# Fitting a nanobody to a winged helix-turn-helix protein

A phenylalanine sits on a helix of our target, a winged helix-turn-helix domain-containing protein, offering its aromatic ring to a binder. Around it, a strand near the start of the chain and the chain's last few residues fill out the site. Our binder is a 122-residue nanobody.

Target sequence: MEKATEIKLTKSEQRVFDYMVQFGSITSLEAITDLGNTRLSATIFTLKKKGVVIGGETITVTNRFKEKRYVKRYYIG

Starting nanobody: EVQLLESGGGEVQPGGSLRLSCAASGFTVEDYILSWYRQAPGKQREWVSVIWGNDRTHYAESVKGRFTISRDNAKNTLYLQMSSLRAEDTAVYYCTSRGMKVSSSGILRLYWGQGTLVTVKP

Predicted complex (target, then binder):
Amino acid sequence: MEKATEIKLTKSEQRVFDYMVQFGSITSLEAITDLGNTRLSATIFTLKKKGVVIGGETITVTNRFKEKRYVKRYYIG
Amino acid sequence: EVQLLESGGGEVQPGGSLRLSCAASGFTVEDYILSWYRQAPGKQREWVSVIWGNDRTHYAESVKGRFTISRDNAKNTLYLQMSSLRAEDTAVYYCTSRGMKVSSSGILRLYWGQGTLVTVKP
């Protein structure tokens, strides 16, 4: 069936979704710095509950002190 | 009007390969996020893979290394190359698309094809 599914997003959900569309992914640091969202995992959770498929991957970054840090990066599935 | 038409499903032996196609009309595939989903009998629909307009791709862990998503912008068509097929890959496969913008009223619209059946014989 060639149906469209419609999902209503809150403003914070829309901002996170649009960010992932524009930039390909989002991390908690980007959510804070670029969107002012300090609760990215909660926003991702509600997006998923509404039926938005969101994948995640753990990426490794090396900070300026040469320490490995593990960061969750979310993307639209 | 947006339309998505899947093809390429069929029966295959374990270890076999199939290529699924999804012909799109009513939009330009390069402007949309395109995904494959699948639904096995009695199970919930499951995400398989996604490709973006900039060719960034992601895969479900269960298919990583065996499936390849791709897009042909000239033919306005999405593909899923499946290899090393297993019985658990048996499902109806759906392509989907969504625009890169949420509407001004906050509505996200996701379009679905009709599905194509892939059966991997035990």

Every structure and binding outcome here is computed, not measured. Numbering runs sequentially along each chain, without an antibody scheme.

At the start, the nanobody's CDR3 loop runs along the target's first strand: G106, L108 and L110 form backbone hydrogen bonds with target L9, I7 and T5. Binder V102 and L108 touch that phenylalanine, target F17, while CDR1, CDR2 and framework residues gather around target V21, V53 and Y75 to G77.

A script makes each mutant from the working design, the best so far. Edits are always to the nanobody.

## Mutant 1

Problem: Gain, loss or no change from R109→Q and Y111→S?

Solution: A predicted loss. In CDR3, R109 forms a salt bridge with target E6, and Y111 rests on target A4. Removing both charge and ring may undermine those contacts, though the mutant has no reliable pose to confirm it.

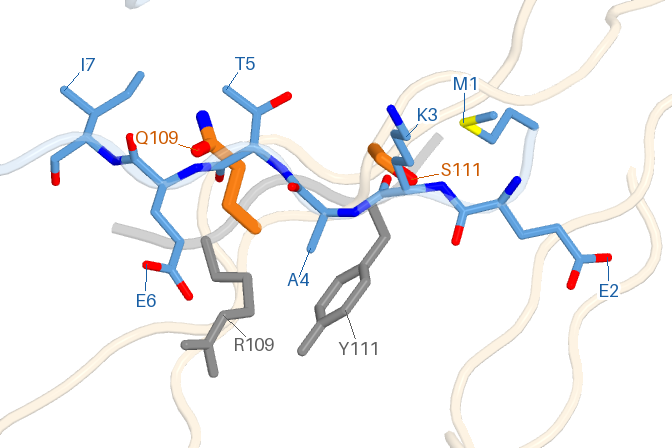
R109→Q and Y111→S laid onto the earlier pose near target A4 and E6, with old side chains gray, new ones orange and target residues blue. Here and below, any dashes link polar atoms that lie close in one sampled model; the text counts only contacts that most of the models share.

## Mutant 2

Problem: What would you expect from G106→S, L108→F, R109→Y and Y111→L?

Solution: Expect weaker binding. All four alter the stretch of CDR3 along the target strand, where L108 nestles against target L9 and F17. The new placement is uncertain, but phenylalanine may crowd that spot, and tyrosine cannot replace the salt bridge.

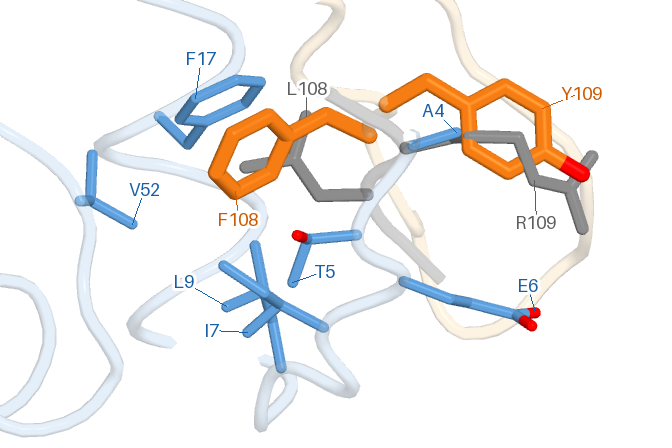
L108→F and R109→Y beside target E6, L9 and F17.

## Mutant 3

Problem: Could S35→Q and H58→V cost the binder some grip?

Solution: Yes, the predicted grip loosens. S35 in CDR1 hydrogen-bonds to the backbone of target G77, and H58 in CDR2 leans on target Y75. Valine may be too short to do the same, but the mutant cannot be placed confidently.

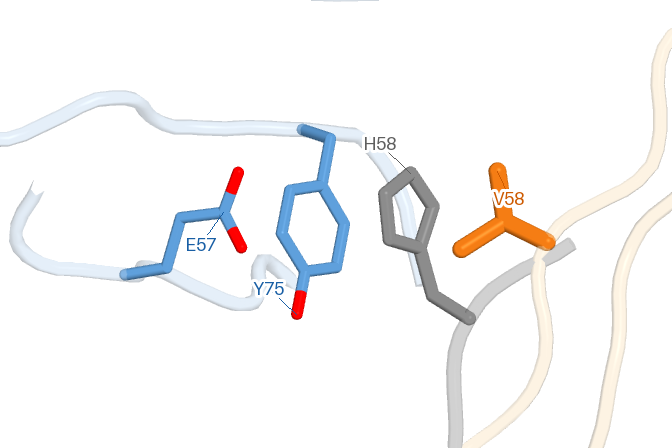
H58→V near target E57 and Y75.

## Mutant 4

Problem: Would you expect H58→S and G106→L to loosen the hold?

Solution: Yes, the modelled hold loosens. Serine offers target Y75 less surface, and leucine restricts the backbone where glycine bonds to target L9. With no dependable structure, either could be responsible.

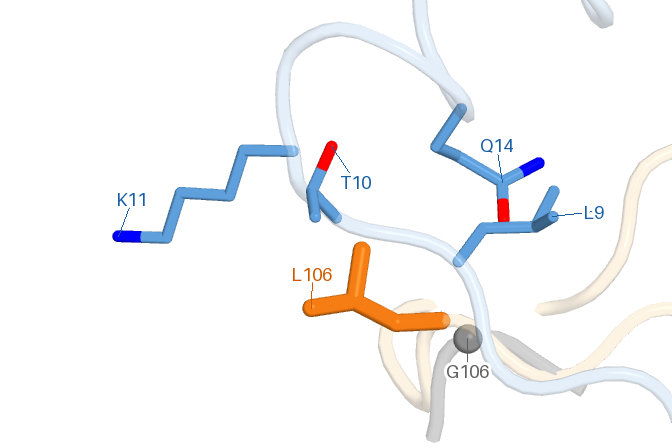
G106→L near target L9, K11 and Q14.

## Mutant 5

Problem: How would you characterise the effect of R98→I and L110→S?

Solution: Neutral: predicted binding is about the same. Position 98 in CDR3 trades target I76 and G77 for target V52, while S110 keeps the backbone bond to target T5, which needs no particular side chain. Elsewhere, S35 loses its hydrogen bond and Q114 gains one to target M1. The changes may cancel, and neither edit is kept.

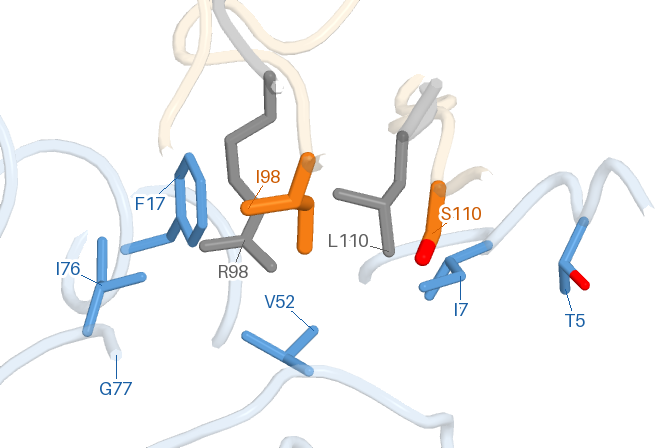
R98→I and L110→S with target T5, V52, I76 and G77.

## Mutant 6

Problem: Is the mutant with V50→Y, H58→W, R98→L and G106→T predicted to bind better?

Solution: No, predicted far worse. V50, H58 and R98 all meet the target's last three residues, and two large aromatics may overfill that space. Threonine may also strain the backbone facing target L9. No trustworthy pose separates these possibilities.

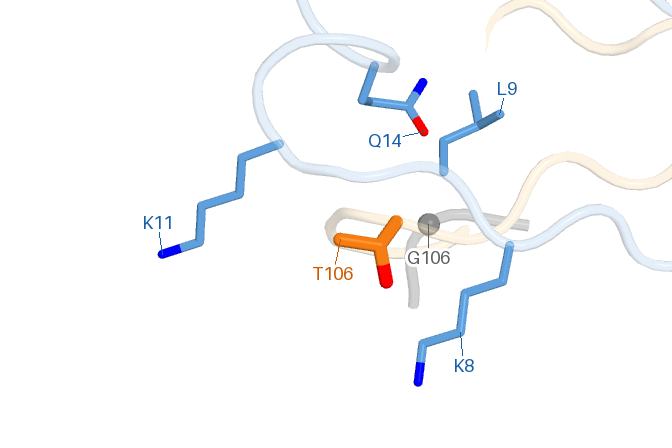
G106→T near target K8, L9 and Q14.

## Mutant 7

Problem: Gain, loss or no change from M100→F and I107→N?

Solution: A computed loss. In CDR3, M100 has no consistent contact, whereas I107 lies against target E6 and K8. Polar asparagine may cover their carbon stems poorly, although the new geometry is unresolved.

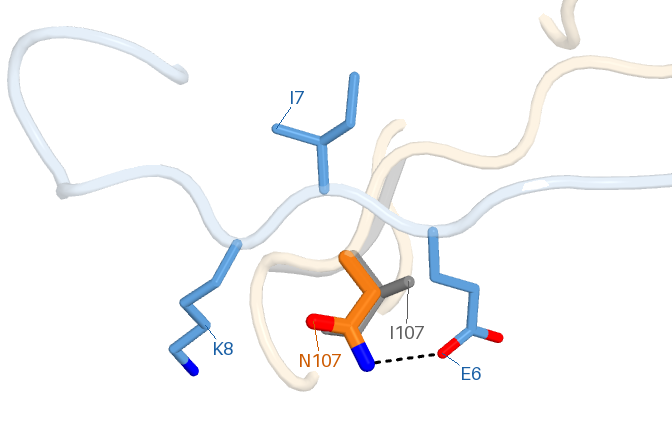
I107→N beside target E6, I7 and K8.

## Mutant 8

Problem: What would you expect if V102→I and L108→F were applied?

Solution: Expect much weaker binding. Both original residues touch target F17, with V102 also meeting target Q14. The replacements are still hydrophobic but larger, suggesting limited room, though no convincing pose emerges to show a clash.

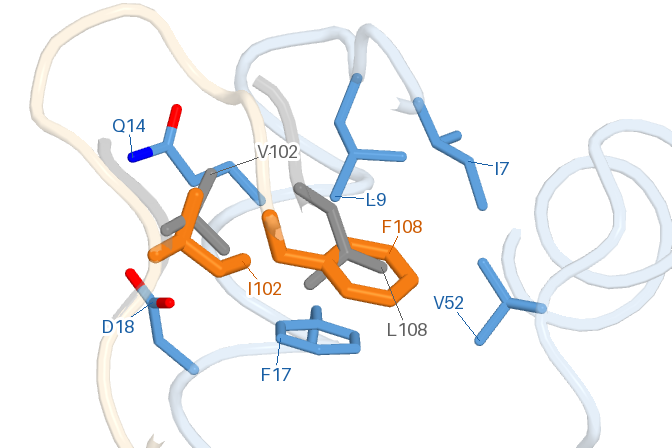
V102→I and L108→F around target L9, Q14 and F17.

## Mutant 9

Problem: Could H58→R and R98→L cost the binder some grip?

Solution: No, the predicted grip tightens greatly, and both edits enter the working design. R58 keeps the contact with target Y75. L98 leaves target I76 and G77 for target F17, whose ring is a natural partner for leucine. S35 loses its hydrogen bond, but binder R56 no longer sits near the like-charged target R73.

Better hydrophobic packing and less repulsion are plausible reasons. Neither edit earns sole credit, and R98→L also appears in mutant 6, so its company matters.

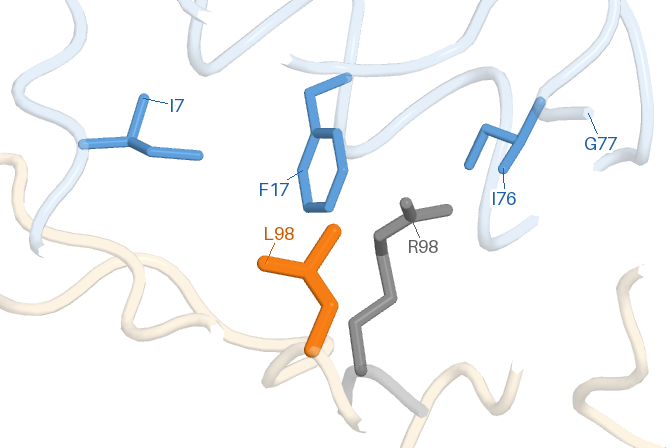
R98→L among target I7, F17, I76 and G77.

## Mutant 10

Problem: Would you expect V50→L, V102→Y, S105→D and Y111→V to loosen the hold?

Solution: Yes, the modelled hold loosens sharply. L50 reaches target I76 and V111 still meets target A4. However, Y102 gives up valine's contacts with target L9, Q14 and F17, and D105 loses a backbone hydrogen bond to target K8. M100 and I107 also shed contacts, suggesting that part of CDR3 is unseated.

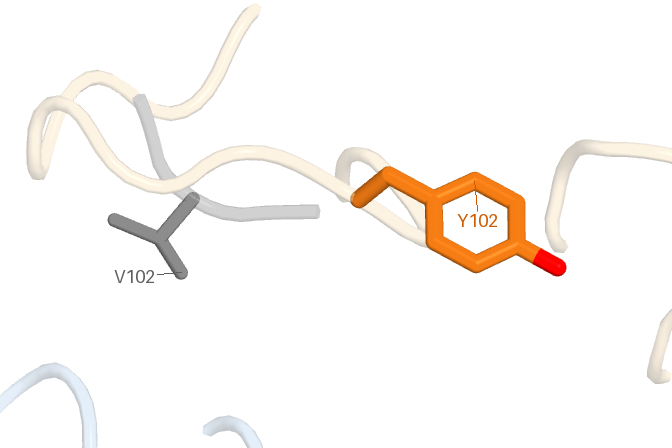
V102→Y with the old binder laid onto the new pose and no target residue close enough to draw.

## Mutant 11

Problem: How would you characterise the effect of W52→Y and L110→A?

Solution: Unfavourable: predicted binding suffers. In CDR2, Y52 exchanges tryptophan's hydrogen bond to the backbone of target V21 for one to that of target I76. A110 keeps its backbone bond, and R58 even gains a salt bridge with target E57. These contacts do not readily explain the loss.

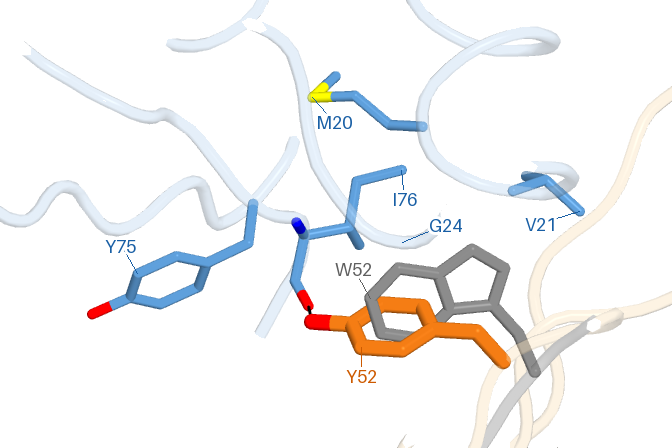
W52→Y near target V21, G24 and I76, with the old binder laid onto the new pose.

## Mutant 12

Problem: Is the mutant with S105→R, G106→K, I107→L and L110→I predicted to bind better?

Solution: No, predicted far worse. The original four line the target strand from T5 to L9. New positive charges near target K8 could be repelled, but the complex is too uncertain to tell.

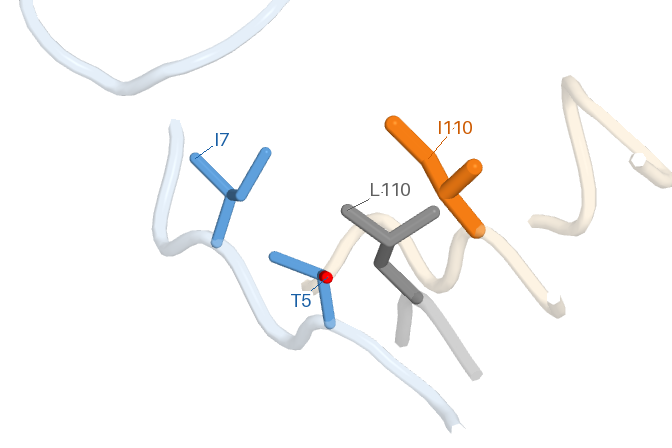
L110→I beside target T5 and I7.

## Mutant 13

Problem: Gain, loss or no change from G99→S, M100→L, V102→P and L110→S?

Solution: A predicted gain, and all four CDR3 edits join the working design. S99 only grazes target F17, as glycine does, L100 keeps target V21, and S110 keeps its bond to target T5. P102 retains target Q14 and F17 but drops L9. The contacts do not explain the gain; proline may steady the loop, but it is never tested alone.

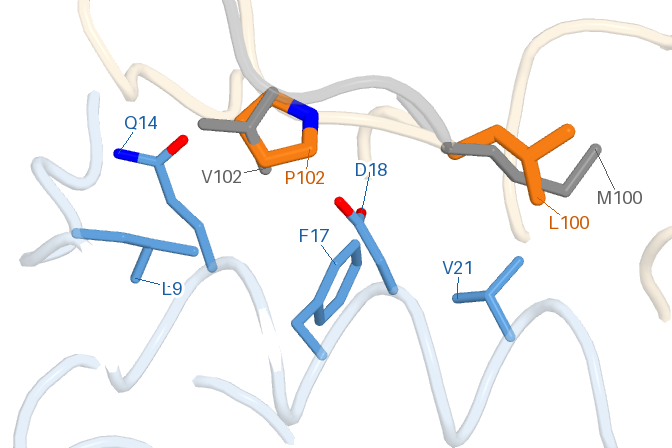
V102→P and M100→L against target Q14, F17 and V21.

## Mutant 14

Problem: What would you expect from I33→P, G106→I, L108→I and S110→F?

Solution: Expect much weaker binding. I33 in CDR1 now touches target F17 and I76, so editing it and L108 alters two of the ring's partners. Proline may distort CDR1, and the other edits may upset strand pairing, but no clear pose results.

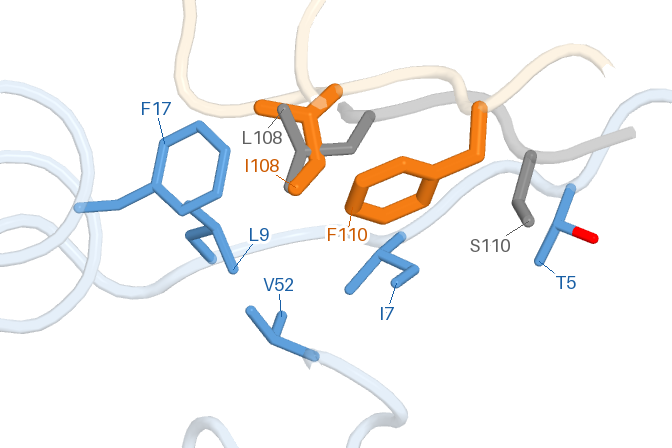
L108→I and S110→F near target T5, I7, L9 and F17.

## Mutant 15

Problem: Could R56→Q, G106→I, R109→Y and Y111→M cost the binder some grip?

Solution: Yes, the predicted grip loosens greatly. R56 in CDR2 hydrogen-bonds to the backbone of target Q22 and lies against F23 and G24, whereas Q56 merely brushes target G24. Y109 forfeits the salt bridge and joins M111 on target A4.

I106 keeps its backbone bond and adds packing, and K101 picks up target E6. Those gains apparently fall short, as W52, L100 and P102 each lose a contact too.

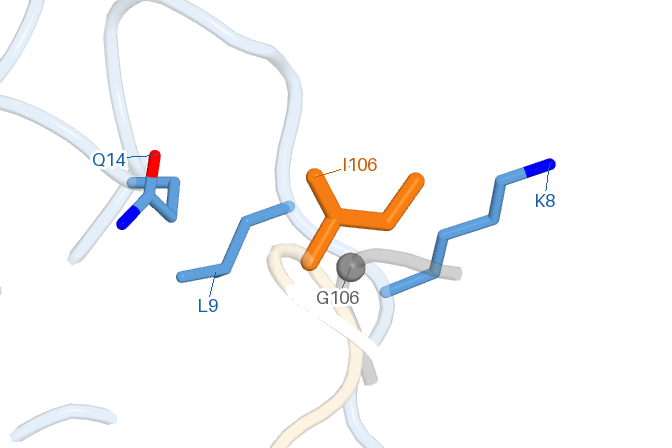
G106→I beside target K8, L9 and Q14.

## Mutant 16

Problem: Would you expect V50→T and I107→V to loosen the hold?

Solution: Yes, the modelled hold is far looser. T50 touches target G77, but the shorter V107 keeps only target E6, losing K8. W52 and R56 also lose their hydrogen bonds to the target helix, so these small edits seem to have distant effects.

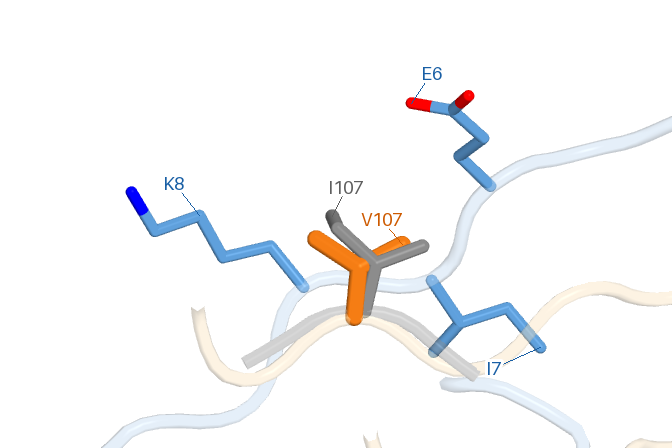
I107→V beside target E6, I7 and K8.

## Mutant 17

Problem: How would you characterise the effect of I33→A, L98→S, G106→H and R109→T?

Solution: Very unfavourable: predicted binding suffers badly. Two hydrophobic partners of target F17 shrink, the charge facing target E6 disappears, and a ring replaces the glycine bonded to target L9. Any could matter, and the pose is unreliable.

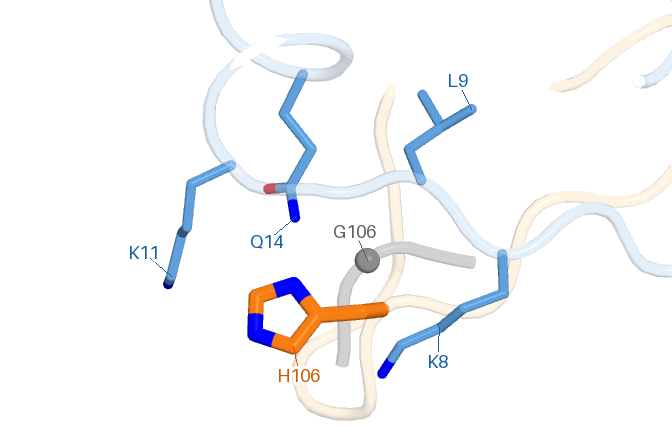
G106→H laid onto the earlier pose near target K8, L9 and Q14.

## Mutant 18

Problem: Is the mutant with I33→L, R56→K, S105→T and I107→T predicted to bind better?

Solution: No, predicted far worse. T105 keeps its bond, but L33 loses target F17, T107 loses target K8, and W52 loses target V21. K56 stays positive yet misses the bond to target Q22, suggesting that arginine supplies more than charge.

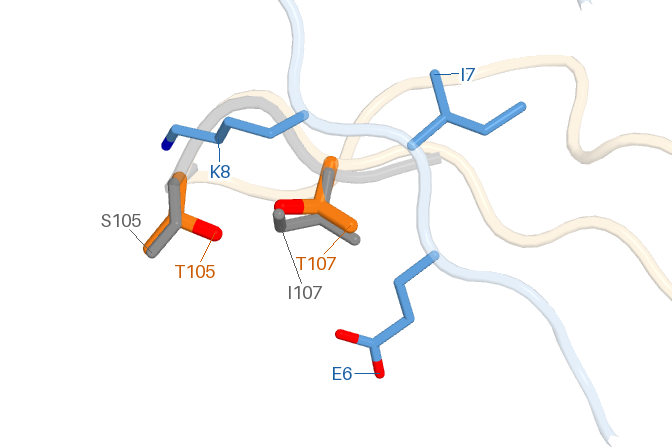
I107→T and S105→T along target E6, I7 and K8.

## Mutant 19

Problem: Gain, loss or no change from R58→F and L98→I?

Solution: A large predicted loss. Phenylalanine's side chain cannot reproduce R58's hydrogen bond to the backbone of target G77. Isoleucine may miss target F17, as it does in the otherwise neutral mutant 5. Without a credible pose, both remain inferences.

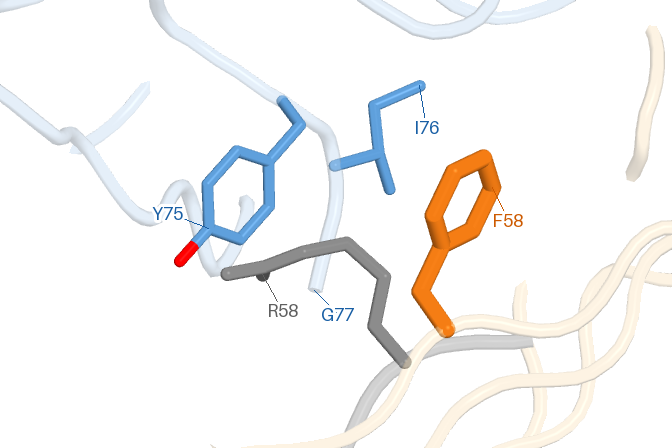
R58→F near target Y75, I76 and G77.

## What this target wants

The best design is mutant 13, predicted to bind far better than the start, with moderate confidence in its interface. It carries H58→R, R98→L, G99→S, M100→L, V102→P and L110→S.

Final nanobody: EVQLLESGGGEVQPGGSLRLSCAASGFTVEDYILSWYRQAPGKQREWVSVIWGNDRTRYAESVKGRFTISRDNAKNTLYLQMSSLRAEDTAVYYCTSLSLKPSSSGILRSYWGQGTLVTVKP

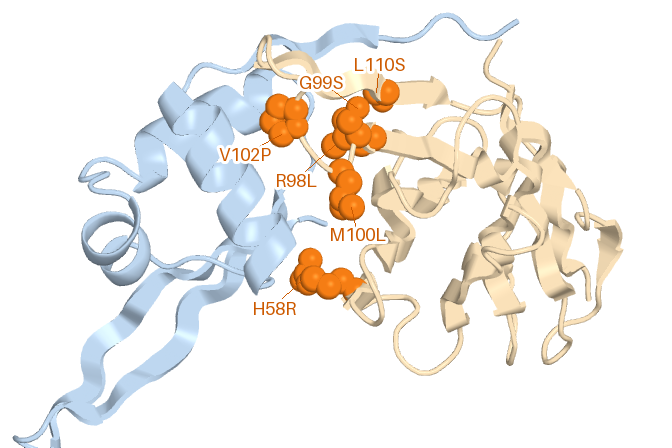
The final complex, with the target pale blue, the binder pale orange and side chains that differ from the start as orange spheres.

The predictions favour closely fitted aliphatic side chains on the target helix: I33, L98, P102 and L108 around target F17, and L100 on target V21. Along the target strand, they favour backbone pairing through G106, L108 and S110, with I107 spanning target E6 and K8, positive R109 meeting target E6, and Y111 covering target A4. In CDR2, they favour large hydrogen-bond donors, W52, R56 and R58, reaching the backbones of target V21, Q22 and G77. Framework aromatics Y37 and W47 cover target V53.

They disfavour aromatic replacements at binder positions 58, 102 and 108, substitutes for V50, G106 or I107, and losing the arginines at 56 and 109. Because every mutant combines edits, these are patterns across designs, and no single position is tested in isolation.